# Designing a minibinder against a Coprobacter T9SS type A sorting domain-containing protein

Target sequence: MALGLISAFNSFFTSDTKIRYTLSEDVVNANLYIYNMQGTQIKNISGLSGGAGVITINGRELKAGMYIYTLIADGKEVDTKRMILTD

Starting binder sequence: SLVEKLESLKSSFGGIYSPTGIKAYKIGVKHVKELETFSKKEQKQGLNMIANLVLAFLDGDEEQIAEIIEQSKLSPKVAEVLNRAKAELEAISQ

The predicted pose of the binder on its target:
Amino acid sequence: MALGLISAFNSFFTSDTKIRYTLSEDVVNANLYIYNMQGTQIKNISGLSGGAGVITINGRELKAGMYIYTLIADGKEVDTKRMILTD
Amino acid sequence: SLVEKLESLKSSFGGIYSPTGIKAYKIGVKHVKELETFSKKEQKQGLNMIANLVLAFLDGDEEQIAEIIEQSKLSPKVAEVLNRAKAELEAISQ
Repeated sequence: MALGLISAFNSFFTSDTKIRYTLSEDVVNANLYIYNMQGTQIKNISGLSGGAGVITINGRELKAGMYIYTLIADGKEVDTKRMILTD
Repeated sequence: SLVEKLESLKSSFGGIYSPTGIKAYKIGVKHVKELETFSKKEQKQGLNMIANLVLAFLDGDEEQIAEIIEQSKLSPKVAEVLNRAKAELEAISQ
């Protein structure tokens, strides 16, 4: 059974957003989707595999606001969380 | 002001109408005020972290709470504020 855990934070030294995830080692393929509150897909980060990782999103790509982050692993939704970005 | 910036995000907390939500928001405001004497960089970081700490508390997202606390350790003054805020938020759940 794949377990995905995501958390998100702004980098202390840059405006980048970092998203930490952990997937079961047997996960073959995973995607991270980011939506704004209107449901618009802002990002699709593909090619994630099992184990732990960190995704960096350039601070200039996302405006201040609330976002929804959804991790899909091997075709199944594993985790969905909200995060606020501030200026 | 920092408090005004937090107030502008209030609608993002999904309508804090419960006694728990009102208390959590007030804890956020209290601790944002502690940042007012910090450097501009610390104020920016701390505001973001407190807003997300309150959000994560309201969502029951213990993993995000732990991550926020861990990341705050890069700035000891901000970490002290975040730890106090976390303790007060947890006291609501008692």

All structures and outcomes here come from computation, not from measurements of binding.

## Variant 1

What happens when Glu67 in the binder's helix 4 is changed to Val?

Result: Predicted binding is about the same. Glu67 lies against target Ser7 and Phe9 and forms a salt bridge with target Arg20, whereas valine hardly reaches them. That salt bridge therefore seems dispensable here. The starting sequence remains the working design.

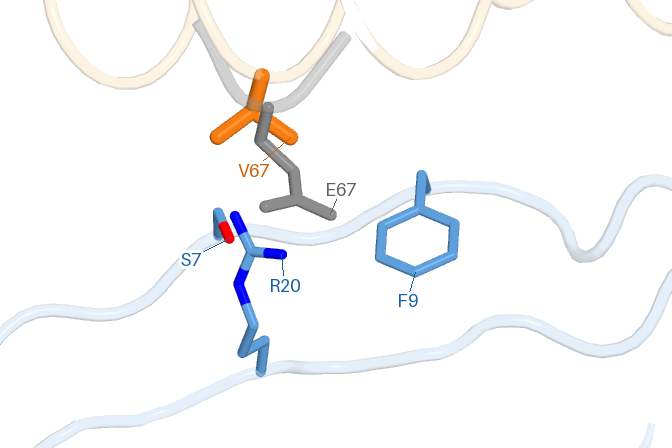
Glu67 to Val beside target Ser7, Phe9 and Arg20, with the old side chain in gray, the new one in orange and the target's residues in blue. Here and below, any dashes link polar atoms that lie close in one sampled model; the text follows the consensus of the predictions, so the two can differ.

## Variant 2

How does the binder respond to Leu74 to Ile, also in helix 4?

Result: The mutation is expected to make little difference and is not kept. Leucine touches target Phe12 and Phe13, while isoleucine reaches only Phe12, and binder Ser75 loses its contact with that ring. These peripheral contacts appear to matter little.

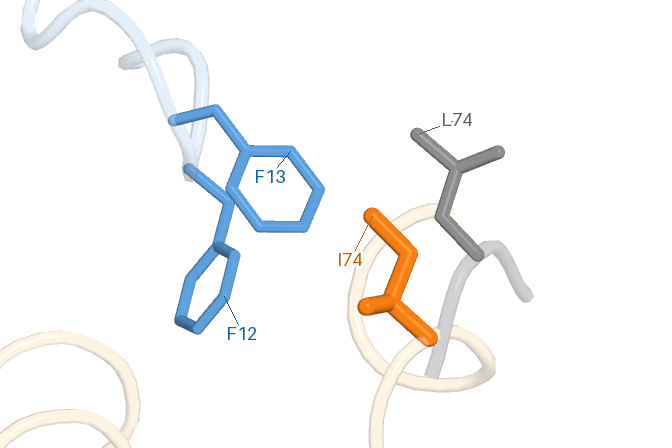
Leu74 to Ile, with target Phe12 and Phe13.

## Variant 3

What follows from combining Asn48 to Phe and Leu55 to Glu in the binder's helix 3?

Result: This is a far poorer predicted binder, with no reliable placement on the target, and it is discarded. Asn48 hydrogen-bonds to target Asn10, Thr86 and the backbone of Ile84, and Leu55 nestles among target Met66, Arg82, Met83 and Ile84. Phenylalanine cannot make those side-chain hydrogen bonds, and glutamate would bring charge into a largely oily patch. Either could be responsible.

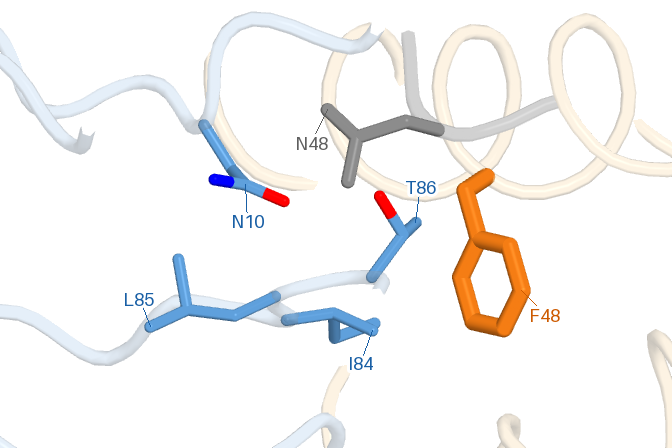
Asn48 to Phe, with target Asn10, Ile84, Leu85 and Thr86.

## Variant 4

What is the effect of Gln45 to Tyr in the binder's helix 3?

Result: The variant is predicted to bind more tightly and becomes the working design. Glutamine rests against target Phe12 alone, but tyrosine also covers target Asn10 and Ser11. Its broad, rigid ring probably suits this stretch, where a strand runs into a loop.

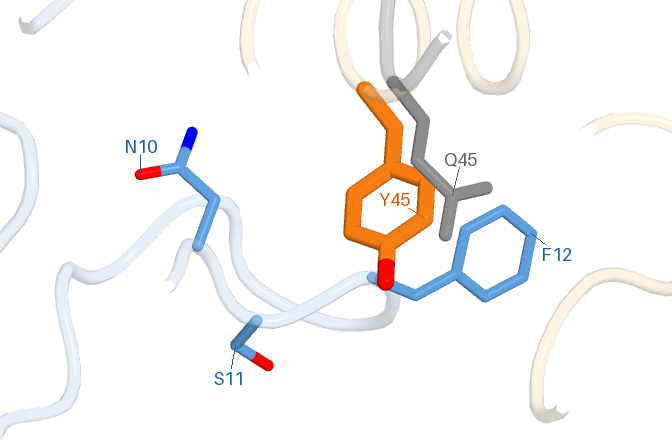
Gln45 to Tyr, with target Asn10, Ser11 and Phe12.

## Variant 5

How does Tyr45 to Arg, at the same binder position, compare?

Result: Arginine is expected to hurt, so Tyr45 stays. It still touches target Phe12, but trades the ring's close fit over target Asn10 and Ser11 for hydrogen bonds to their backbone. Such bonds, made by a flexible side chain in competition with water, may be worth less than aromatic coverage.

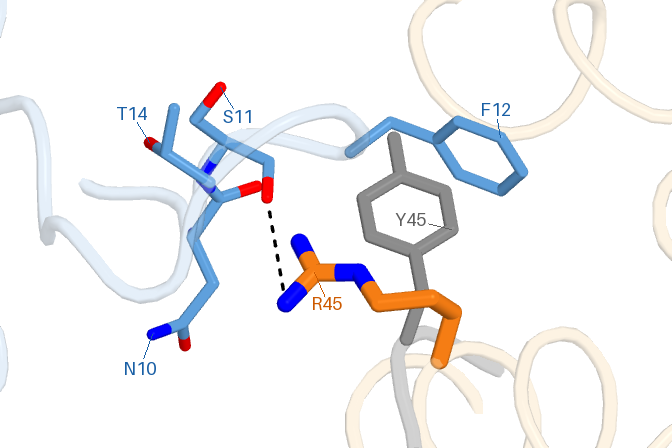
Tyr45 to Arg, with target Asn10, Ser11, Phe12 and Thr14.

## Variant 6

What do Gln71 to Ala and Leu74 to Phe do together in the binder's helix 4?

Result: Predicted binding hardly changes, and neither mutation is adopted. Alanine touches target Phe9 as glutamine does. The new phenylalanine meets target Phe13 but gives up leucine's contact with target Phe12, so the larger side chain reaches no new partner.

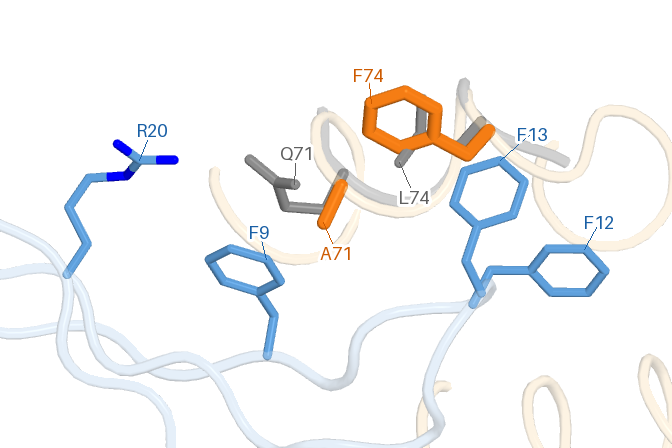
Gln71 to Ala and Leu74 to Phe, with target Phe9, Phe12, Phe13 and Arg20.

## Variant 7

How does Phe13 to Met fare in the binder's loop after helix 1?

Result: It is an equally good predicted binder, and the working design is unchanged. Both side chains lean on target Ile84, suggesting that this hydrophobic contact does not require a ring. A new backbone hydrogen bond from binder Ser12 to target Arg82 brings no evident benefit.

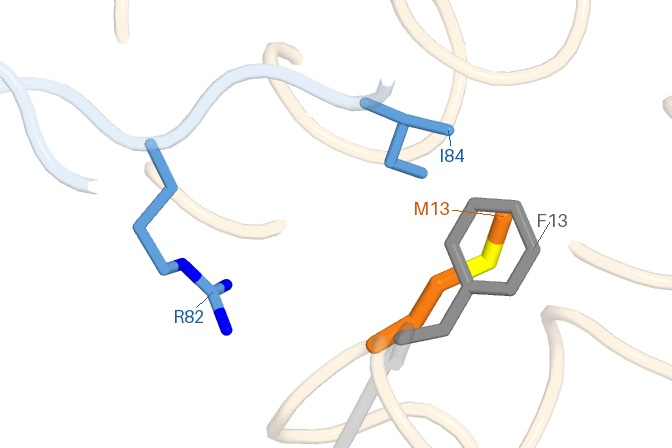
Binder Phe13 to Met, with target Arg82 and Ile84.

## Variant 8

What comes of Leu47 to Lys in the binder's helix 3?

Result: The variant is predicted to bind more weakly and is set aside. Both residues touch target Thr86, but contacts change elsewhere. Binder Ser12 leaves target Met66, and binder Phe13 leaves target Ile84. Meanwhile binder Leu2 meets target Tyr35, and binder Lys5 reaches target Thr80 and forms a salt bridge with target Glu77. Leucine may help hold helix 1 in a position that the charged lysine disturbs.

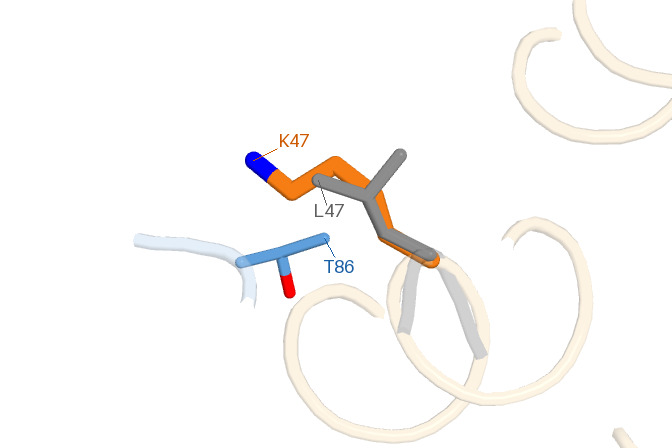
Leu47 to Lys, with target Thr86.

## Variant 9

What happens with Glu42 to Leu in the binder's helix 3 and Leu74 to Asn in helix 4?

Result: The pair is expected to hurt severely and is dropped. No dependable bound arrangement emerges. Both original residues touch target Phe12, and Leu74 also touches target Phe13. Changing both sides of this aromatic loop may undo the fit, but the mutations cannot be judged separately.

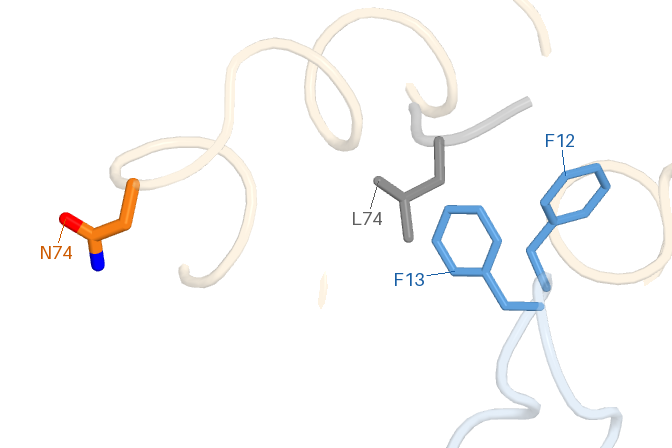
Leu74 to Asn, with the variant laid onto the earlier design's pose beside target Phe12 and Phe13.

## Variant 10

What happens with Asn48 to Trp in the binder's helix 3 and Leu74 to Glu in helix 4?

Result: Much tighter binding is predicted, and this becomes the working design. Tryptophan gives up asparagine's contacts with target Thr86, but spreads across target Ala8, Phe9 and Asn10, hydrogen-bonds to target Thr17 and retains the bond to the target's Ile84 backbone. Its indole offers both a wide surface and a hydrogen-bond donor.

Glu74 keeps leucine's contacts with target Phe12 and Phe13 and adds a hydrogen bond to the Phe12 backbone. Nearby, binder Gln64 gains contact with target Ala8 and a hydrogen bond to target Tyr69, while binder Glu67 bonds to target Ser7. The credit belongs to the two mutations together.

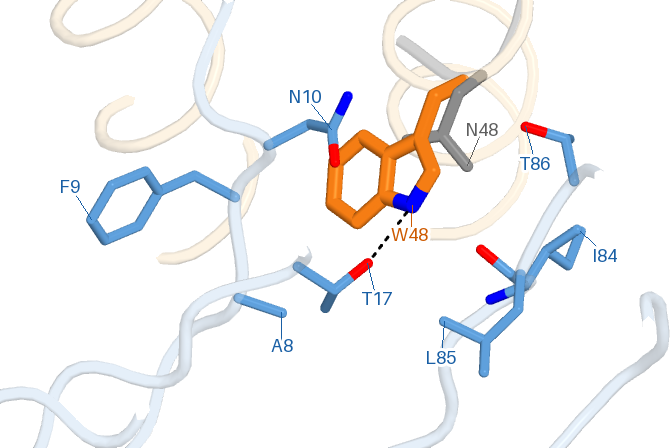
Asn48 to Trp, with target Ala8, Phe9, Asn10, Thr17, Ile84, Leu85 and Thr86.

## Variant 11

How does the binder respond to Lys41 to Gln and Trp48 to His, both in helix 3?

Result: It becomes a poorer predicted binder, so Lys41 and Trp48 stay. Glutamine gains a hydrogen bond to the target's Phe12 backbone but loses target Phe13. Histidine bonds to the target's backbone at Asn10 and Ile84 and touches Thr86, but lacks tryptophan's reach to Ala8, Phe9 and Thr17. Binder Gln64 also loses its bond to target Tyr69. The smaller ring is a plausible cause, though Gln41 may contribute.

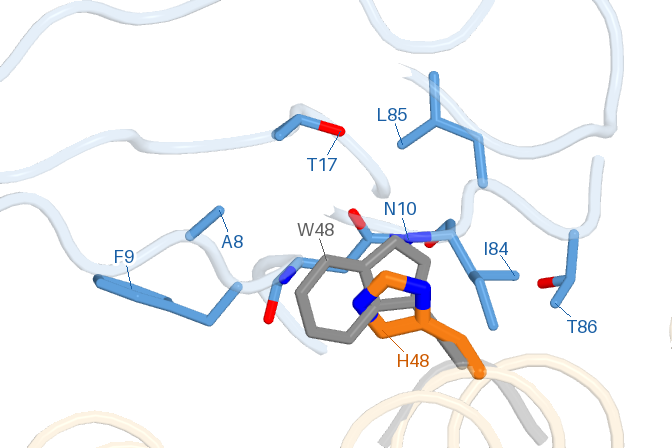
Trp48 to His, with target Ala8, Phe9, Asn10, Thr17, Ile84, Leu85 and Thr86.

## Variant 12

What is the effect of Gln64 to Tyr with Ile68 to Phe in the binder's helix 4?

Result: Predicted binding is much weaker, and both mutations are rejected. Gln64 hydrogen-bonds to target Tyr69 and the target's Ala8 backbone, whereas tyrosine lies against target Ser7 and Lys81 without either bond. Position 68 only grazes target Ala8 before and after. Binder Trp48 also loses its bond to target Thr17, so the added bulk may disrupt a wider polar network.

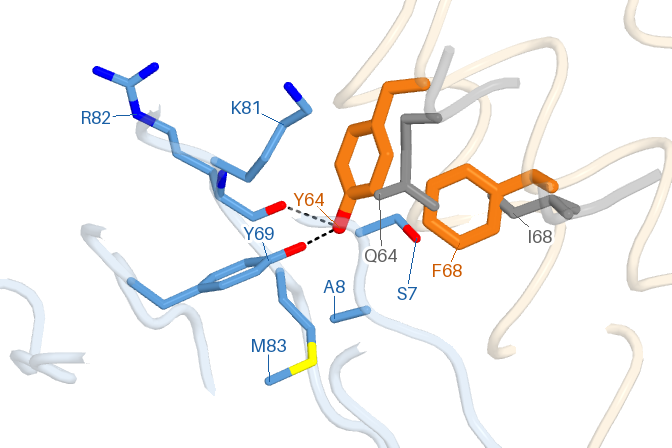
Gln64 to Tyr and Ile68 to Phe, with target Ser7, Ala8, Tyr69, Lys81, Arg82 and Met83.

## Variant 13

What follows from Ser12 to Trp in the binder's helix 1 and Glu63 to Met in helix 4?

Result: The combination is expected to help and becomes the working design. Like serine, tryptophan touches target Met66, but it offers far more nonpolar surface. Glu63 scarcely reaches target Leu5 and Lys81, whereas methionine settles against Leu5. Both mutations match hydrophobic side chains to hydrophobic partners, and either could account for the gain.

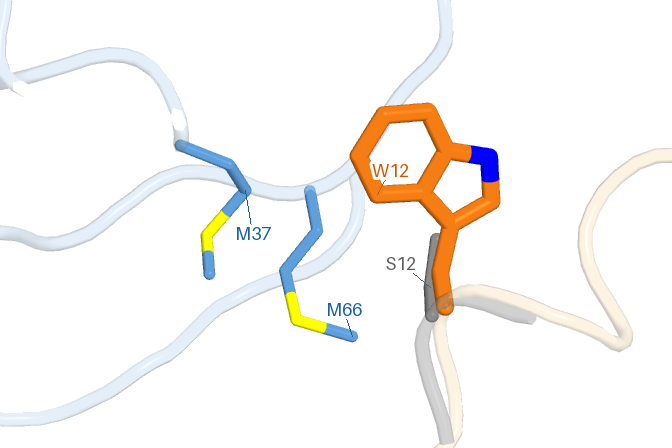
Ser12 to Trp, with target Met37 and Met66.

## Variant 14

How do Tyr45 to Leu and Met49 to His fare in the binder's helix 3?

Result: This is a much poorer predicted binder and is not carried forward. Leucine retains target Asn10 and Phe12 but loses tyrosine's contact with target Ser11. Histidine presses against Asn10, which methionine only brushes. The outcome fits a preference for tyrosine at 45, although these modest contact changes do not explain its size and His49 may share the blame.

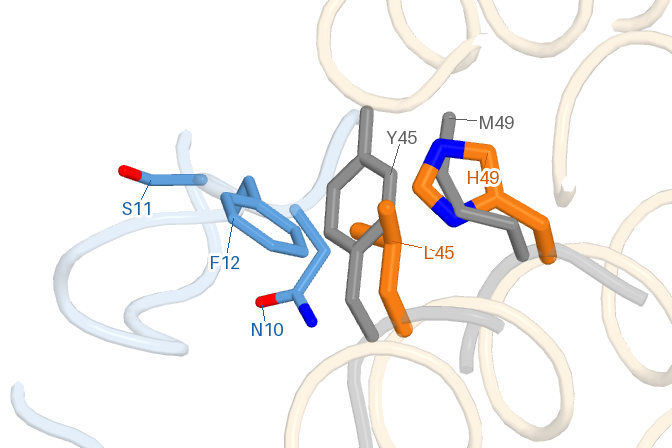
Tyr45 to Leu and Met49 to His, with target Asn10, Ser11 and Phe12.

## Variant 15

What comes of Lys5 to Glu in the binder's helix 1 and Lys44 to Glu in helix 3?

Result: Weaker binding is predicted, so both lysines stay. Lys5 forms a salt bridge with target Asp87, while Glu5 puts a like charge beside it. Position 44 makes only glancing contact with target Thr86 and Asp87 in either form. Repulsion near the target's acidic C terminus is the likely explanation.

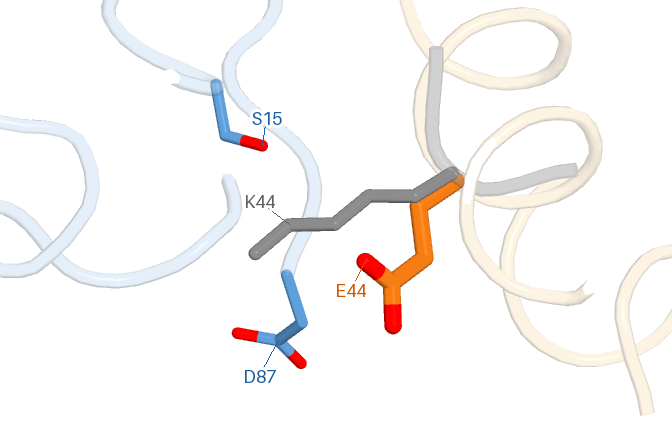
Lys44 to Glu, with target Ser15 and Asp87.

## Variant 16

What does Phe13 to Trp do in the binder's loop after helix 1?

Result: It is expected neither to help nor to hurt, and binder Phe13 stays. Tryptophan keeps the contact with target Ile84, adds target Met66 and makes a backbone hydrogen bond to target Arg82. However, binder Leu55 loses Met66, so the gains and the loss may cancel.

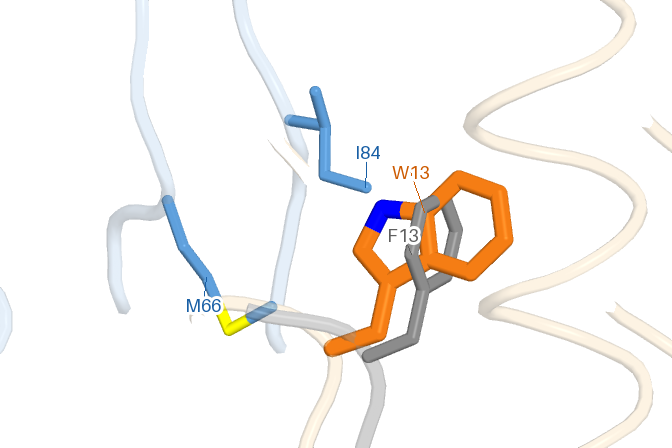
Binder Phe13 to Trp, with target Met66 and Ile84.

## What this target wants from a binder

The best design overall is variant 13, which carries Ser12 to Trp, Gln45 to Tyr, Asn48 to Trp, Glu63 to Met and Leu74 to Glu. It is a far better predicted binder than the start, with a confidently modelled interface.

Final binder sequence: SLVEKLESLKSWFGGIYSPTGIKAYKIGVKHVKELETFSKKEQKYGLWMIANLVLAFLDGDEMQIAEIIEQSKESPKVAEVLNRAKAELEAISQ

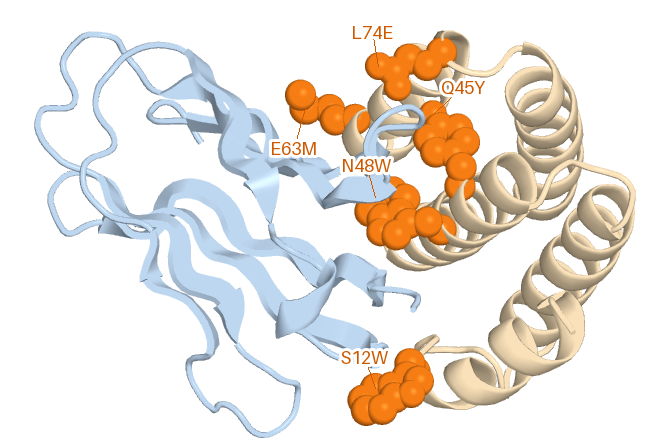
The whole final complex, with the target in pale blue, the binder in pale orange and the side chains that differ from the start as orange spheres.

The predictions favor large aromatics on binder helix 3 over the target's stretch from Ala8 to Phe12. Tyr45 is the only gain shown in isolation, while Trp48 is favored alongside Glu74. They also favor nonpolar cover for target Leu5, Met66 and Ile84, supplied by binder Met63, Trp12, Leu55 and position 13, where Phe, Met and Trp perform alike.

Polar contacts appear most useful when precisely placed, as with binder Gln64 at target Ala8 and Tyr69, and binder Lys5 at target Asp87. Binder Asn52 also bonds to the target's Ile84 backbone, and binder Asp59 and Asp61 pair with target Arg82 and Lys81, though these positions are untested.

The predictions argue against arginine at binder position 45 and lysine at 47. With less certainty, because the mutations come in pairs, they also disfavor Leu45 with His49, Gln41 with His48, Phe48 with Glu55, Leu42 with Asn74, added bulk at 64 and 68, and acidic residues near target Asp87.